Interviewer: The target is a Clostridium protein containing HipA N-terminal subdomain 1, and the binder is a nanobody.

The target sequence is: MSYNQDEILWLVWKKDDKTFKVGELHRRHGKYYFKYDVKGVEKASEYNFRLLPYLPKVDAEYFREELFRSFAERIPNKEKRNIDEVLRQHGVEEYDEFELLKKTGGKSEHDNLEFVVPDELSDNL

The starting nanobody is: EVQLVESGGRLVRTGGSLRLSCAASGLTSSFYTMSWFRQAPGKEREVVADITSSIDATWHADFVKGRFTISRDNAKNTVYLQMNSLKPEDTAVYYCARKDLFSPNRPYHWGQGTQVTVSS

A model of the two together, with the target as the first chain:
């Protein structure tokens, strides 16, 4: 029997055709955990990457019972008009914040951050 | 290094109860999962229950739900599996396992196992 209750996304930062793994977001039993990738942050900092406003400590392990606000802002609101169409467009059967981050990448026009599934990018950086 | 020592496995009759213990040492992370797995002869190892350190969030496999309960004593760094209403098909070696959520490789650390035998 295969067992996997830990859902993981890597947070990557893209600059000048480079991709840096800067953190990991985990969901386990409906709870959320985040940690920066210290080496990735150090490398990205050479290109002026700055830590996220509400996650100011590079060596801390963060925990919340709900999705971190900094990440929740990157996906469509559950009460958006036509949310069912948005879900269908991204192949998500029912509203699930983590799945939406996974399917959309949580991308924003204002920064170079993106969530990716582990194994989609090499982080041998 | 993380070390896990299981205890409490023994022979019990069908319908009986048993509590397994897993004492942990060498712990380094704030967020981790402790799990009980079992392996019957000729079968693959399967997860029975787990507990996550954040608020002691628990999970139990359907085949043991209502009969087995995982719990933790943080002061003793010990995780328990209370097993009630035991059946012969619960006969297996039970393993305690730990995985730190943010470990670079995220491998399970395994104990040596404790044998549970349920007789008719």
């Amino acid at each position: 029997m295969s067992y996997n209750q830990d859902e993981i996304l890597w947070l990557v930062w893209k600059k000048d055709d480079k991709t840096f793994k800067v953190g990991e977001l985990h969901r386990r039993h409906g709870k959320y955990y985040f940690k920066y990738d210290v080496k990735g942050v150090e490398k990205a900092s050479e290109y002026n990457f700055r830590l996220l406003p509400y996650l100011p400590k590079v060596d801390a392990e963060y925990f919340r019972e709900e999705l971190f606000r900094s990440f929740a802002e990157r996906i469509p609101n559950k009460e958006k008009r036509n949310i069912d169409e948005v879900l269908r467009q991204h192949g998500v059967e029912e509203y699930d914040e983590f799945e939406l981050l996974k399917k959309t990448g949580g991308k924003s026009e204002h920064d170079n951050l993106e969530f990716v599934v582990p194994d989609e990018l090499s982080d041998n950086l | 290094e993380v070390q896990l020592v299981e205890s409490g496995g023994r022979l019990v009759r069908t319908g009986g109860s048993l509590r397994l213990s897993c004492a942990a040492s060498g712990l380094t992370s704030s967020f981790y999962t402790m799990s009980w797995f079992r392996q019957a002869p000729g079968k693959e190892r399967e997860v029975v229950a787990d507990i996550t350190s954040s608020i002691d969030a628990t999970w139990h496999a359907d085949f043991v739900k209502g009969r087995f309960t995982i719990s933790r004593d943080n002061a003793k760094n010990t995780v328990y599996l209370q097993m009630n209403s035991l059946k012969p098909e619960d006969t297996a070696v039970y393993y305690c396992a730990r995985k730190d959520l943010f470990s670079p490789n995220r491998p399970y650390h395994w104990g040596q196992g404790t044998q549970v035998t349920v007789s008719s």

Where do they meet?

Designer: On target strands bearing His26, Arg28, Tyr33 and Phe63, and loops bearing Tyr3, His29 and Glu61. Numbering runs sequentially along each chain, not by an antibody scheme. All structures and outcomes here are computed predictions, not measurements.

Interviewer: Each step alters the parent sequence, the best design so far. How do the binder swaps Thr33Ile, Ser54Met and Lys99Leu look for binding?

Designer: Promising: predicted binding improves, and this becomes the parent sequence. In CDR1, Ile33 still rests against target Arg28, without threonine's hydrogen bond. In CDR2, Met54 gives up serine's contacts with target Tyr33 and Phe63. In CDR3, Leu99 removes a positive charge near target Arg28, which may ease repulsion. The pose also shifts, with binder Thr52 now hydrogen-bonding to target Tyr33, so no single swap gets the credit.

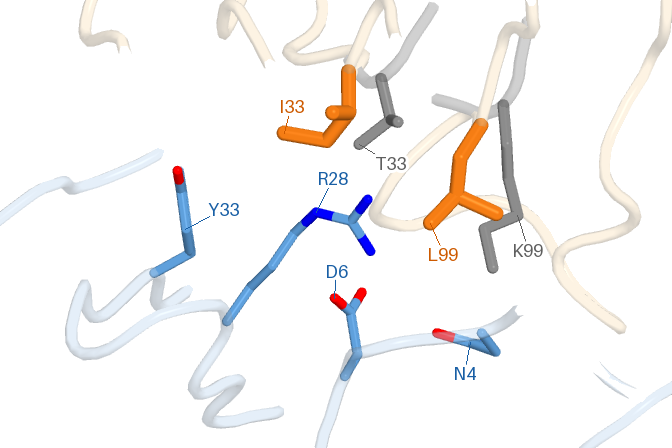
Thr33Ile and Lys99Leu, with old side chains in gray, new ones in orange, and target Asn4, Asp6, Arg28 and Tyr33 in blue. Throughout, dashed lines are the polar contacts of just the one model drawn; the text counts only contacts that most of the models share.

Interviewer: If Thr52Ile, Leu99Lys and Pro107Glu go in, is the complex more or less stable?

Designer: About equally stable in the prediction, so the parent sequence stays. Ile52 in CDR2 touches target Tyr33 but loses the hydrogen bond. Lys99 returns a positive charge beside target Arg28 while forming a salt bridge with target Asp6, effects that may cancel. Binder position 107 makes no lasting contact either way.

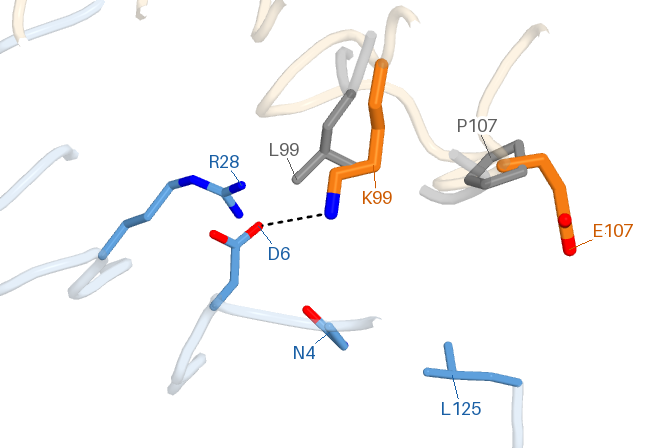
Leu99Lys and Pro107Glu, with target Asn4, Asp6 and Arg28.

Interviewer: Do Ile33Thr and Ile55Val cost us anything in binding?

Designer: No cost; predicted binding holds, though neither is kept. Thr33 still lies against target Arg28, and Val55 in CDR2 still reaches target Phe63, so the smaller side chains seem sufficient. Binder Arg106 loses its salt bridge to target Asp6 without evident penalty.

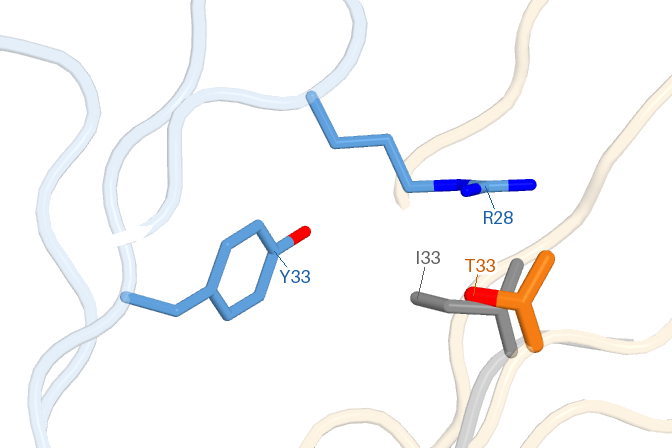
Ile33Thr, with target Arg28 and Tyr33.

Interviewer: How do Phe31Lys, Ile33Tyr and Leu99Gln look?

Designer: Very poor: predicted binding deteriorates sharply, and the binder cannot be placed reliably. In the parent sequence, Phe31 in CDR1 lies against target Tyr33, Glu61 and Phe63, while Ile33 and Leu99 sit by target Arg28. A charge beside those rings or crowding from tyrosine could be responsible.

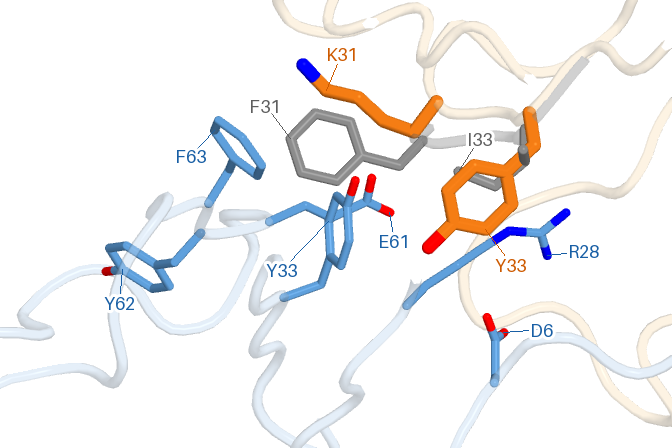
Phe31Lys and Ile33Tyr, with target Arg28, Tyr33, Glu61 and Phe63.

Interviewer: With Leu101Ile, Arg106Gly and Pro107Tyr in CDR3, is the complex more or less stable?

Designer: About equally stable as modelled, and the parent sequence stands. Ile101 keeps target Tyr33 but loses His26, and Tyr107 finds no steady partner. Gly106 gives up arginine's contacts with target Asn4, Asp6, Ile8 and His26, which suggests they are dispensable.

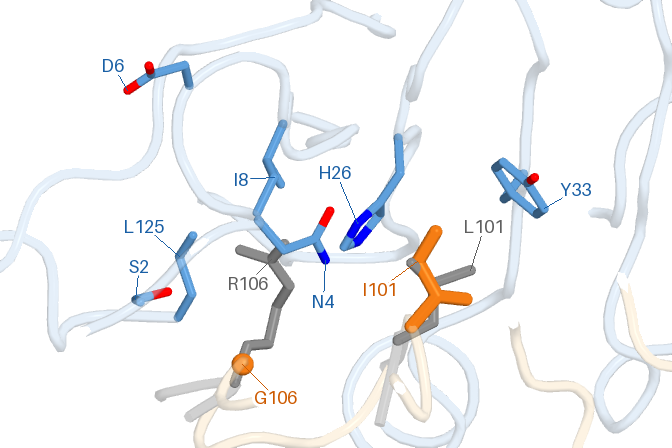
Arg106Gly and Leu101Ile, with target Asn4, Asp6, Ile8, His26 and Tyr33.

Interviewer: Do Phe31Val, Thr58Glu and Arg106Leu cost us anything?

Designer: Yes, predicted binding weakens, so they are dropped. Val31 keeps target Tyr33 and Glu61 but no longer reaches Phe63. Glu58 in CDR2 makes a backbone hydrogen bond to target Lys31, and Leu106 loses all of arginine's contacts. Valine may be too short, but these swaps cannot be separated.

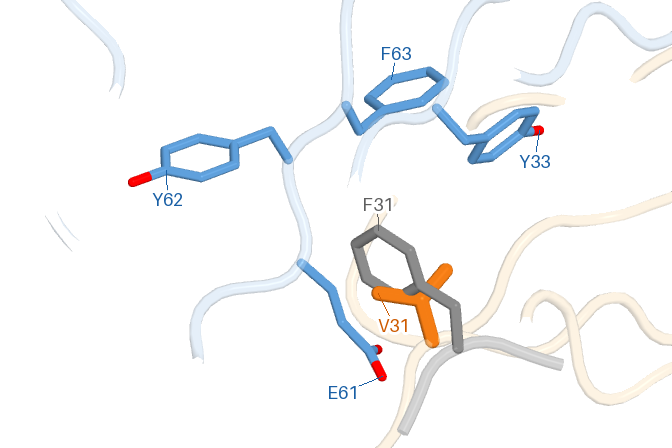
Phe31Val, with target Tyr33, Glu61, Tyr62 and Phe63.

Interviewer: How does Asp50Trp look for binding?

Designer: Very poor; predicted binding falls steeply, leaving no trustworthy pose. Asp50 in CDR2 forms a salt bridge with target Arg28 and a hydrogen bond with target His29. Tryptophan removes the charge and adds a bulky ring, and either could disrupt this polar spot.

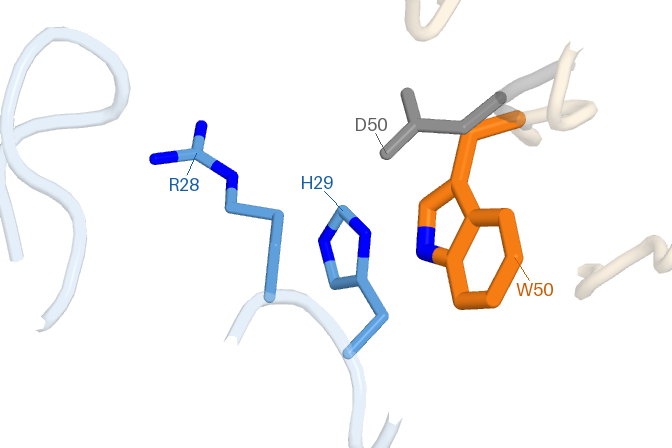
Asp50Trp, with target Arg28 and His29.

Interviewer: Would Leu99Asn, Leu101Val and Arg106His make the complex more or less stable?

Designer: Less stable, by prediction, so they are set aside. Asn99 only grazes target Arg28, Val101 keeps target His26 and Tyr33, and His106 has no steady partner. Binder Phe31 also comes off target Tyr33. Since the Gly106 variant holds up, losing arginine's contacts is unlikely to be the whole explanation.

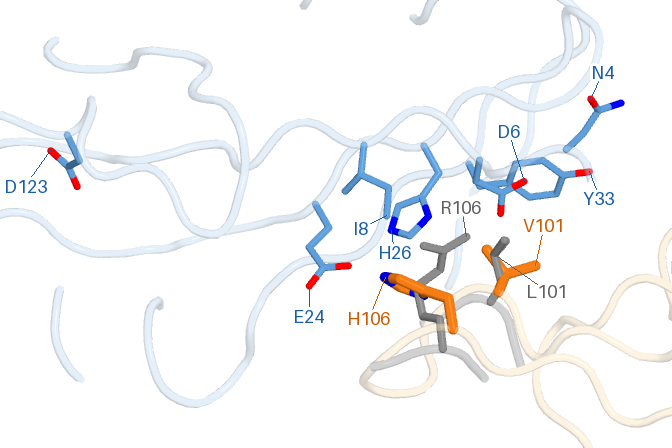
Arg106His and Leu101Val, with target Asn4, Asp6, His26 and Tyr33.

Interviewer: Is there a binding cost to Phe31Leu with Ile55Val?

Designer: No, the pair gains predicted binding and enters the parent sequence. Leu31 keeps its contact and backbone hydrogen bond with target Glu61 but leaves target Tyr33 and Phe63. Val55 stays on target Phe63, and binder Ile33 picks up target Tyr33. Smaller side chains may let the loops settle better, though the contacts don't clearly explain the gain.

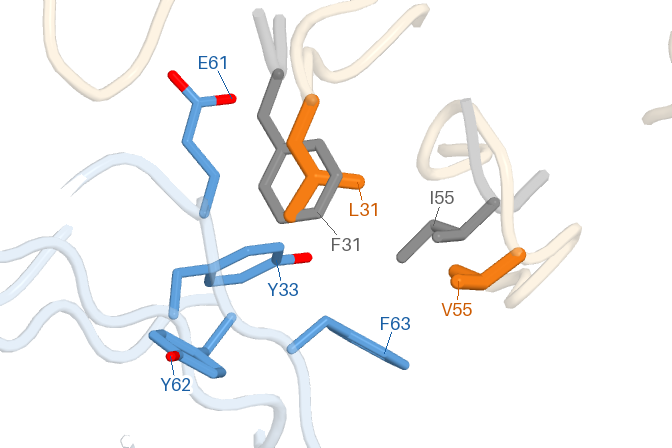
Phe31Leu and Ile55Val, with target Tyr33, Glu61 and Phe63.

Interviewer: How does Phe102His look?

Designer: Very poor: modelled binding deteriorates badly, with no dependable placement. Phe102 in CDR3 nestles among target His26, Tyr33, Phe34, Lys35 and Glu61. Histidine is smaller and more polar, so this spot probably needs a large nonpolar ring.

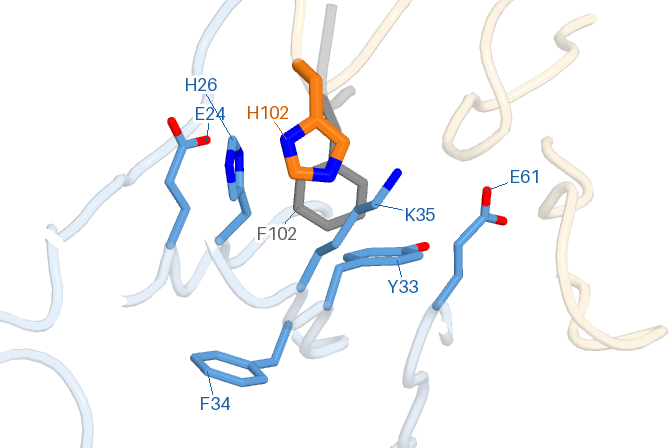
Phe102His, with target His26, Tyr33, Phe34, Lys35 and Glu61.

Interviewer: If Thr52Ile, Val55Ile and Tyr108Phe go in, does stability rise or fall?

Designer: Predicted stability falls, and the parent sequence stays. Ile52 trades the hydrogen bond to target Tyr33 for added contact with target Lys31 and Phe63, while Ile55 stays on Phe63. In CDR3, Phe108 lacks the hydroxyl, and loses the hydrogen bond to target Arg28 along with contact with target Tyr3 and Asn4. Framework residues Phe37 and Trp110 also leave Tyr3. Position 108 is a plausible cause, as both isoleucines are tolerated earlier.

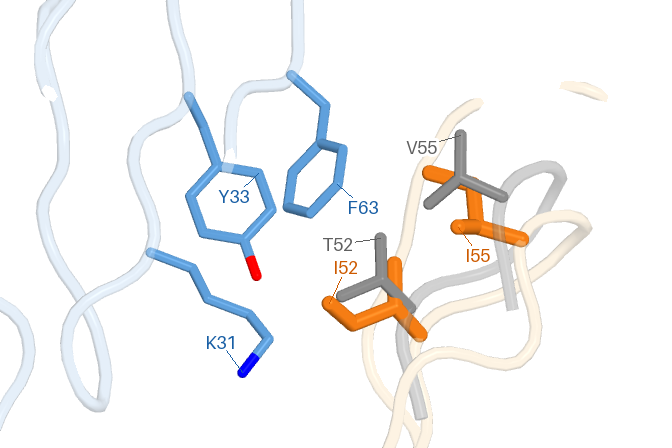
Thr52Ile and Val55Ile, with target Lys31, Tyr33 and Phe63.

Interviewer: Do Ser35Asn, Leu99Trp and Tyr108Phe cost us anything?

Designer: Yes, some predicted binding is lost, so none is kept. Asn35 in CDR1 hydrogen-bonds to target Tyr3, and Trp99 leans on target Met1 and Tyr3. But the pose shifts, Phe108 again lacks the bond to target Arg28, and binder Ile33 and Thr52 lose interactions with target Tyr33. The new contacts apparently don't compensate.

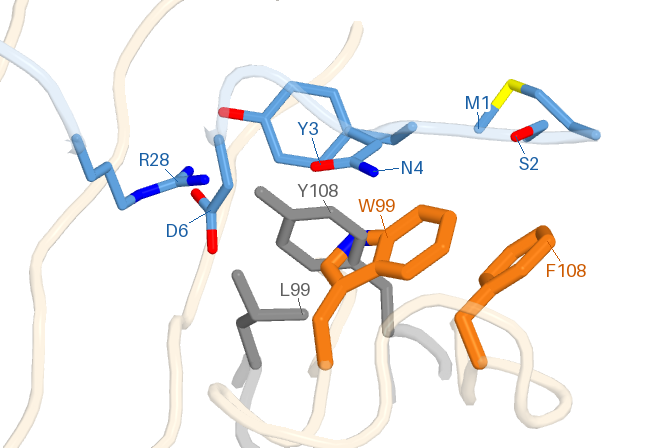
Leu99Trp and Tyr108Phe, with target Met1, Tyr3, Asn4 and Arg28.

Interviewer: How do Leu31Asp, Phe102Leu and Tyr108His look?

Designer: Very poor; predicted binding is far weaker and the pose is unresolved. Asp31 would put a negative charge beside target Glu61, Leu102 removes the ring lying against the target strands, and His108 may not reach target Tyr3 and Arg28. Any of them could contribute.

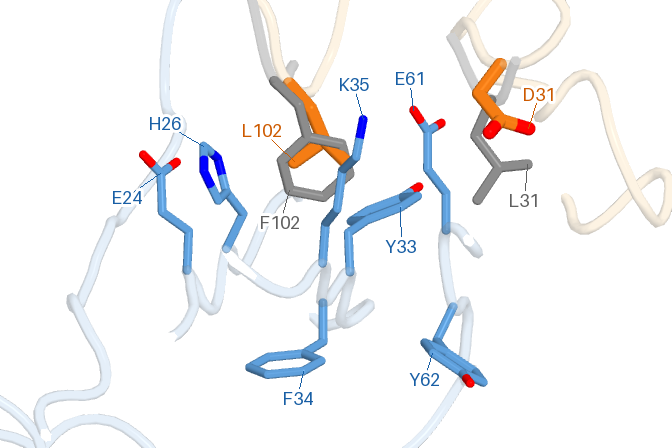
Phe102Leu and Leu31Asp, with target His26, Tyr33, Lys35 and Glu61.

Interviewer: With Val55Ile and Trp59Thr, is the complex more or less stable?

Designer: Much less stable in the prediction, with no credible arrangement. Trp59 in CDR2 lays its broad ring against target His29, a surface threonine cannot supply. Earlier parent sequences carry Ile55 against target Phe63, so suspicion falls mainly on losing tryptophan.

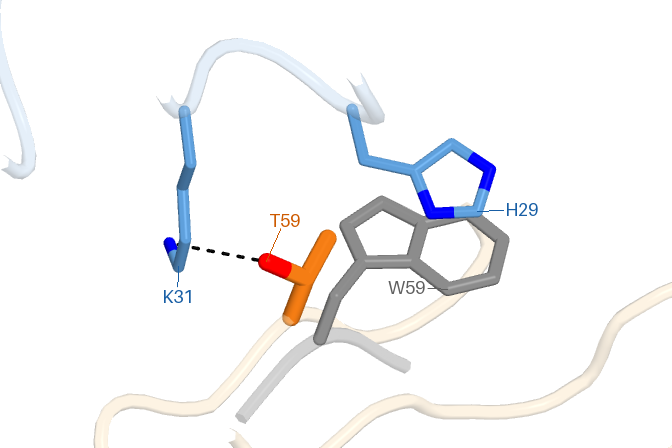
Trp59Thr, with target His29 and Lys31.

Interviewer: Do Leu31Phe, Val55Gly and Phe102Leu carry a cost?

Designer: Yes, a large loss of predicted binding, and the placement becomes uncertain. Phe31 is accommodated earlier, so the likelier causes are Gly55, with no side chain to offer target Phe63, and Leu102, with no flat ring for target His26 and Tyr33.

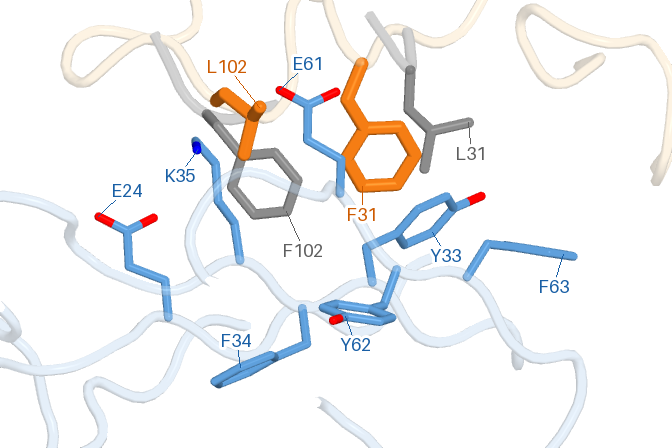
Leu31Phe and Phe102Leu laid onto the earlier design's pose, with target Tyr33, Lys35, Glu61 and Phe63.

Interviewer: How does Thr52Val look for binding?

Designer: Promising: predicted binding improves, and Val52 joins the parent sequence. Valine has threonine's shape with a methyl in place of the hydroxyl. It loses the hydrogen bond to target Tyr33 but touches both that ring and target Phe63. Binder Leu31 also gains Phe63, while Ile33 leaves target Arg28. A compact nonpolar group seems to suit these rings; the larger isoleucine brings no gain, though it appears only alongside other swaps.

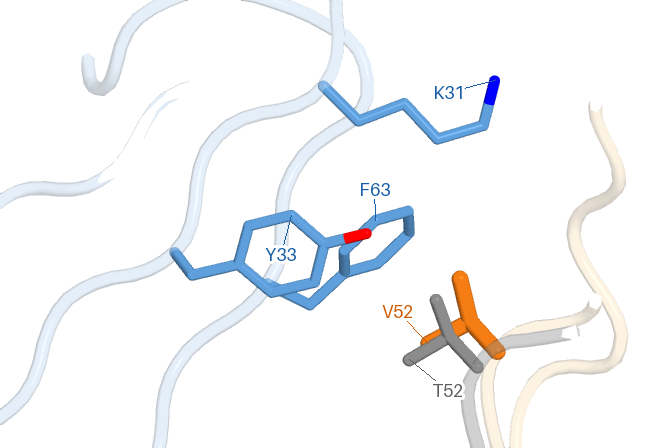
Thr52Val, with target Lys31, Tyr33 and Phe63.

Interviewer: Would Ser35His, Trp59Tyr and Phe102Leu leave the complex more or less stable?

Designer: Far less stable as computed, with no reliable pose, so they are dropped. His35 adds bulk near target Arg28, and Tyr59 offers target His29 a smaller ring. Leu102 again removes the ring from the target strands and is the leading suspect, although it never appears alone.

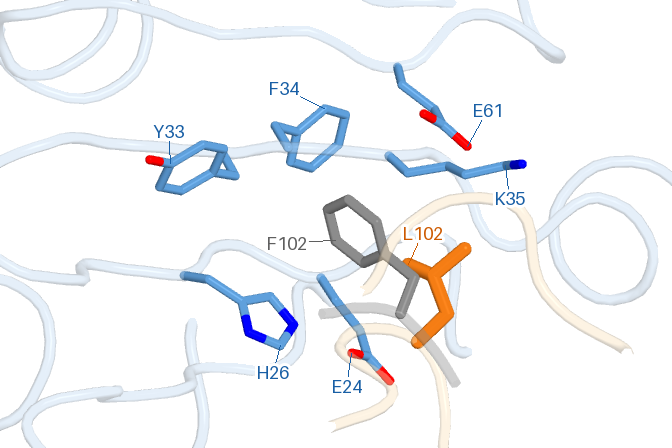
Phe102Leu, with target Glu24, His26, Tyr33, Phe34, Lys35 and Glu61.

Interviewer: Which design comes out best overall?

Designer: The one carrying Phe31Leu, Thr33Ile, Thr52Val, Ser54Met, Ile55Val and Lys99Leu. Its predicted binding is far better than the starting nanobody's, with moderate confidence in the interface.

Its sequence is: EVQLVESGGRLVRTGGSLRLSCAASGLTSSLYIMSWFRQAPGKEREVVADIVSMVDATWHADFVKGRFTISRDNAKNTVYLQMNSLKPEDTAVYYCARLDLFSPNRPYHWGQGTQVTVSS

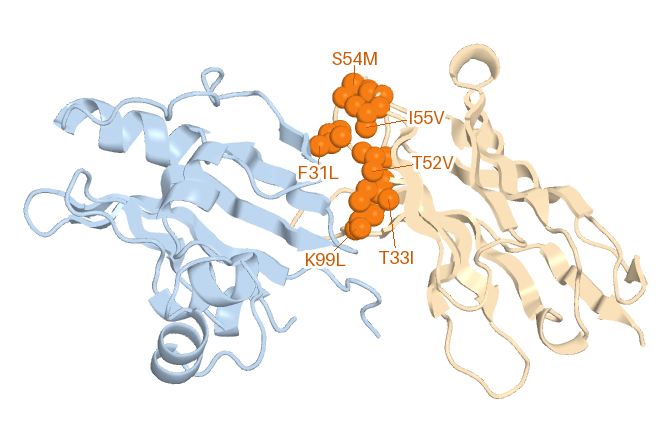
The whole final complex, with the target in pale blue, the binder in pale orange, and side chains that differ from the start as orange spheres.

Interviewer: What does this target want from a binder?

Designer: The predictions favor modest nonpolar side chains over target Tyr33 and Phe63, supplied by binder Leu31, Ile33, Val52 and Val55, although only Val52 shows a gain on its own. They favor a large nonpolar ring at binder position 102, against the target strands. Around target Arg28 and His29, they favor the binder's acidic Asp50, the broad ring of Trp59 and probably the hydroxyl of Tyr108, which also joins framework Phe37 and Trp110 around target Tyr3.

They argue against histidine at binder position 102 and tryptophan at 50. Less certainly, because those swaps come in groups, they disfavor leucine at 102, a charge at 31, glycine at 55, threonine at 59 and replacing Tyr108. A hydrogen bond is not always worth keeping: beside this target's aromatic rings, the predictions prefer a snug nonpolar fit.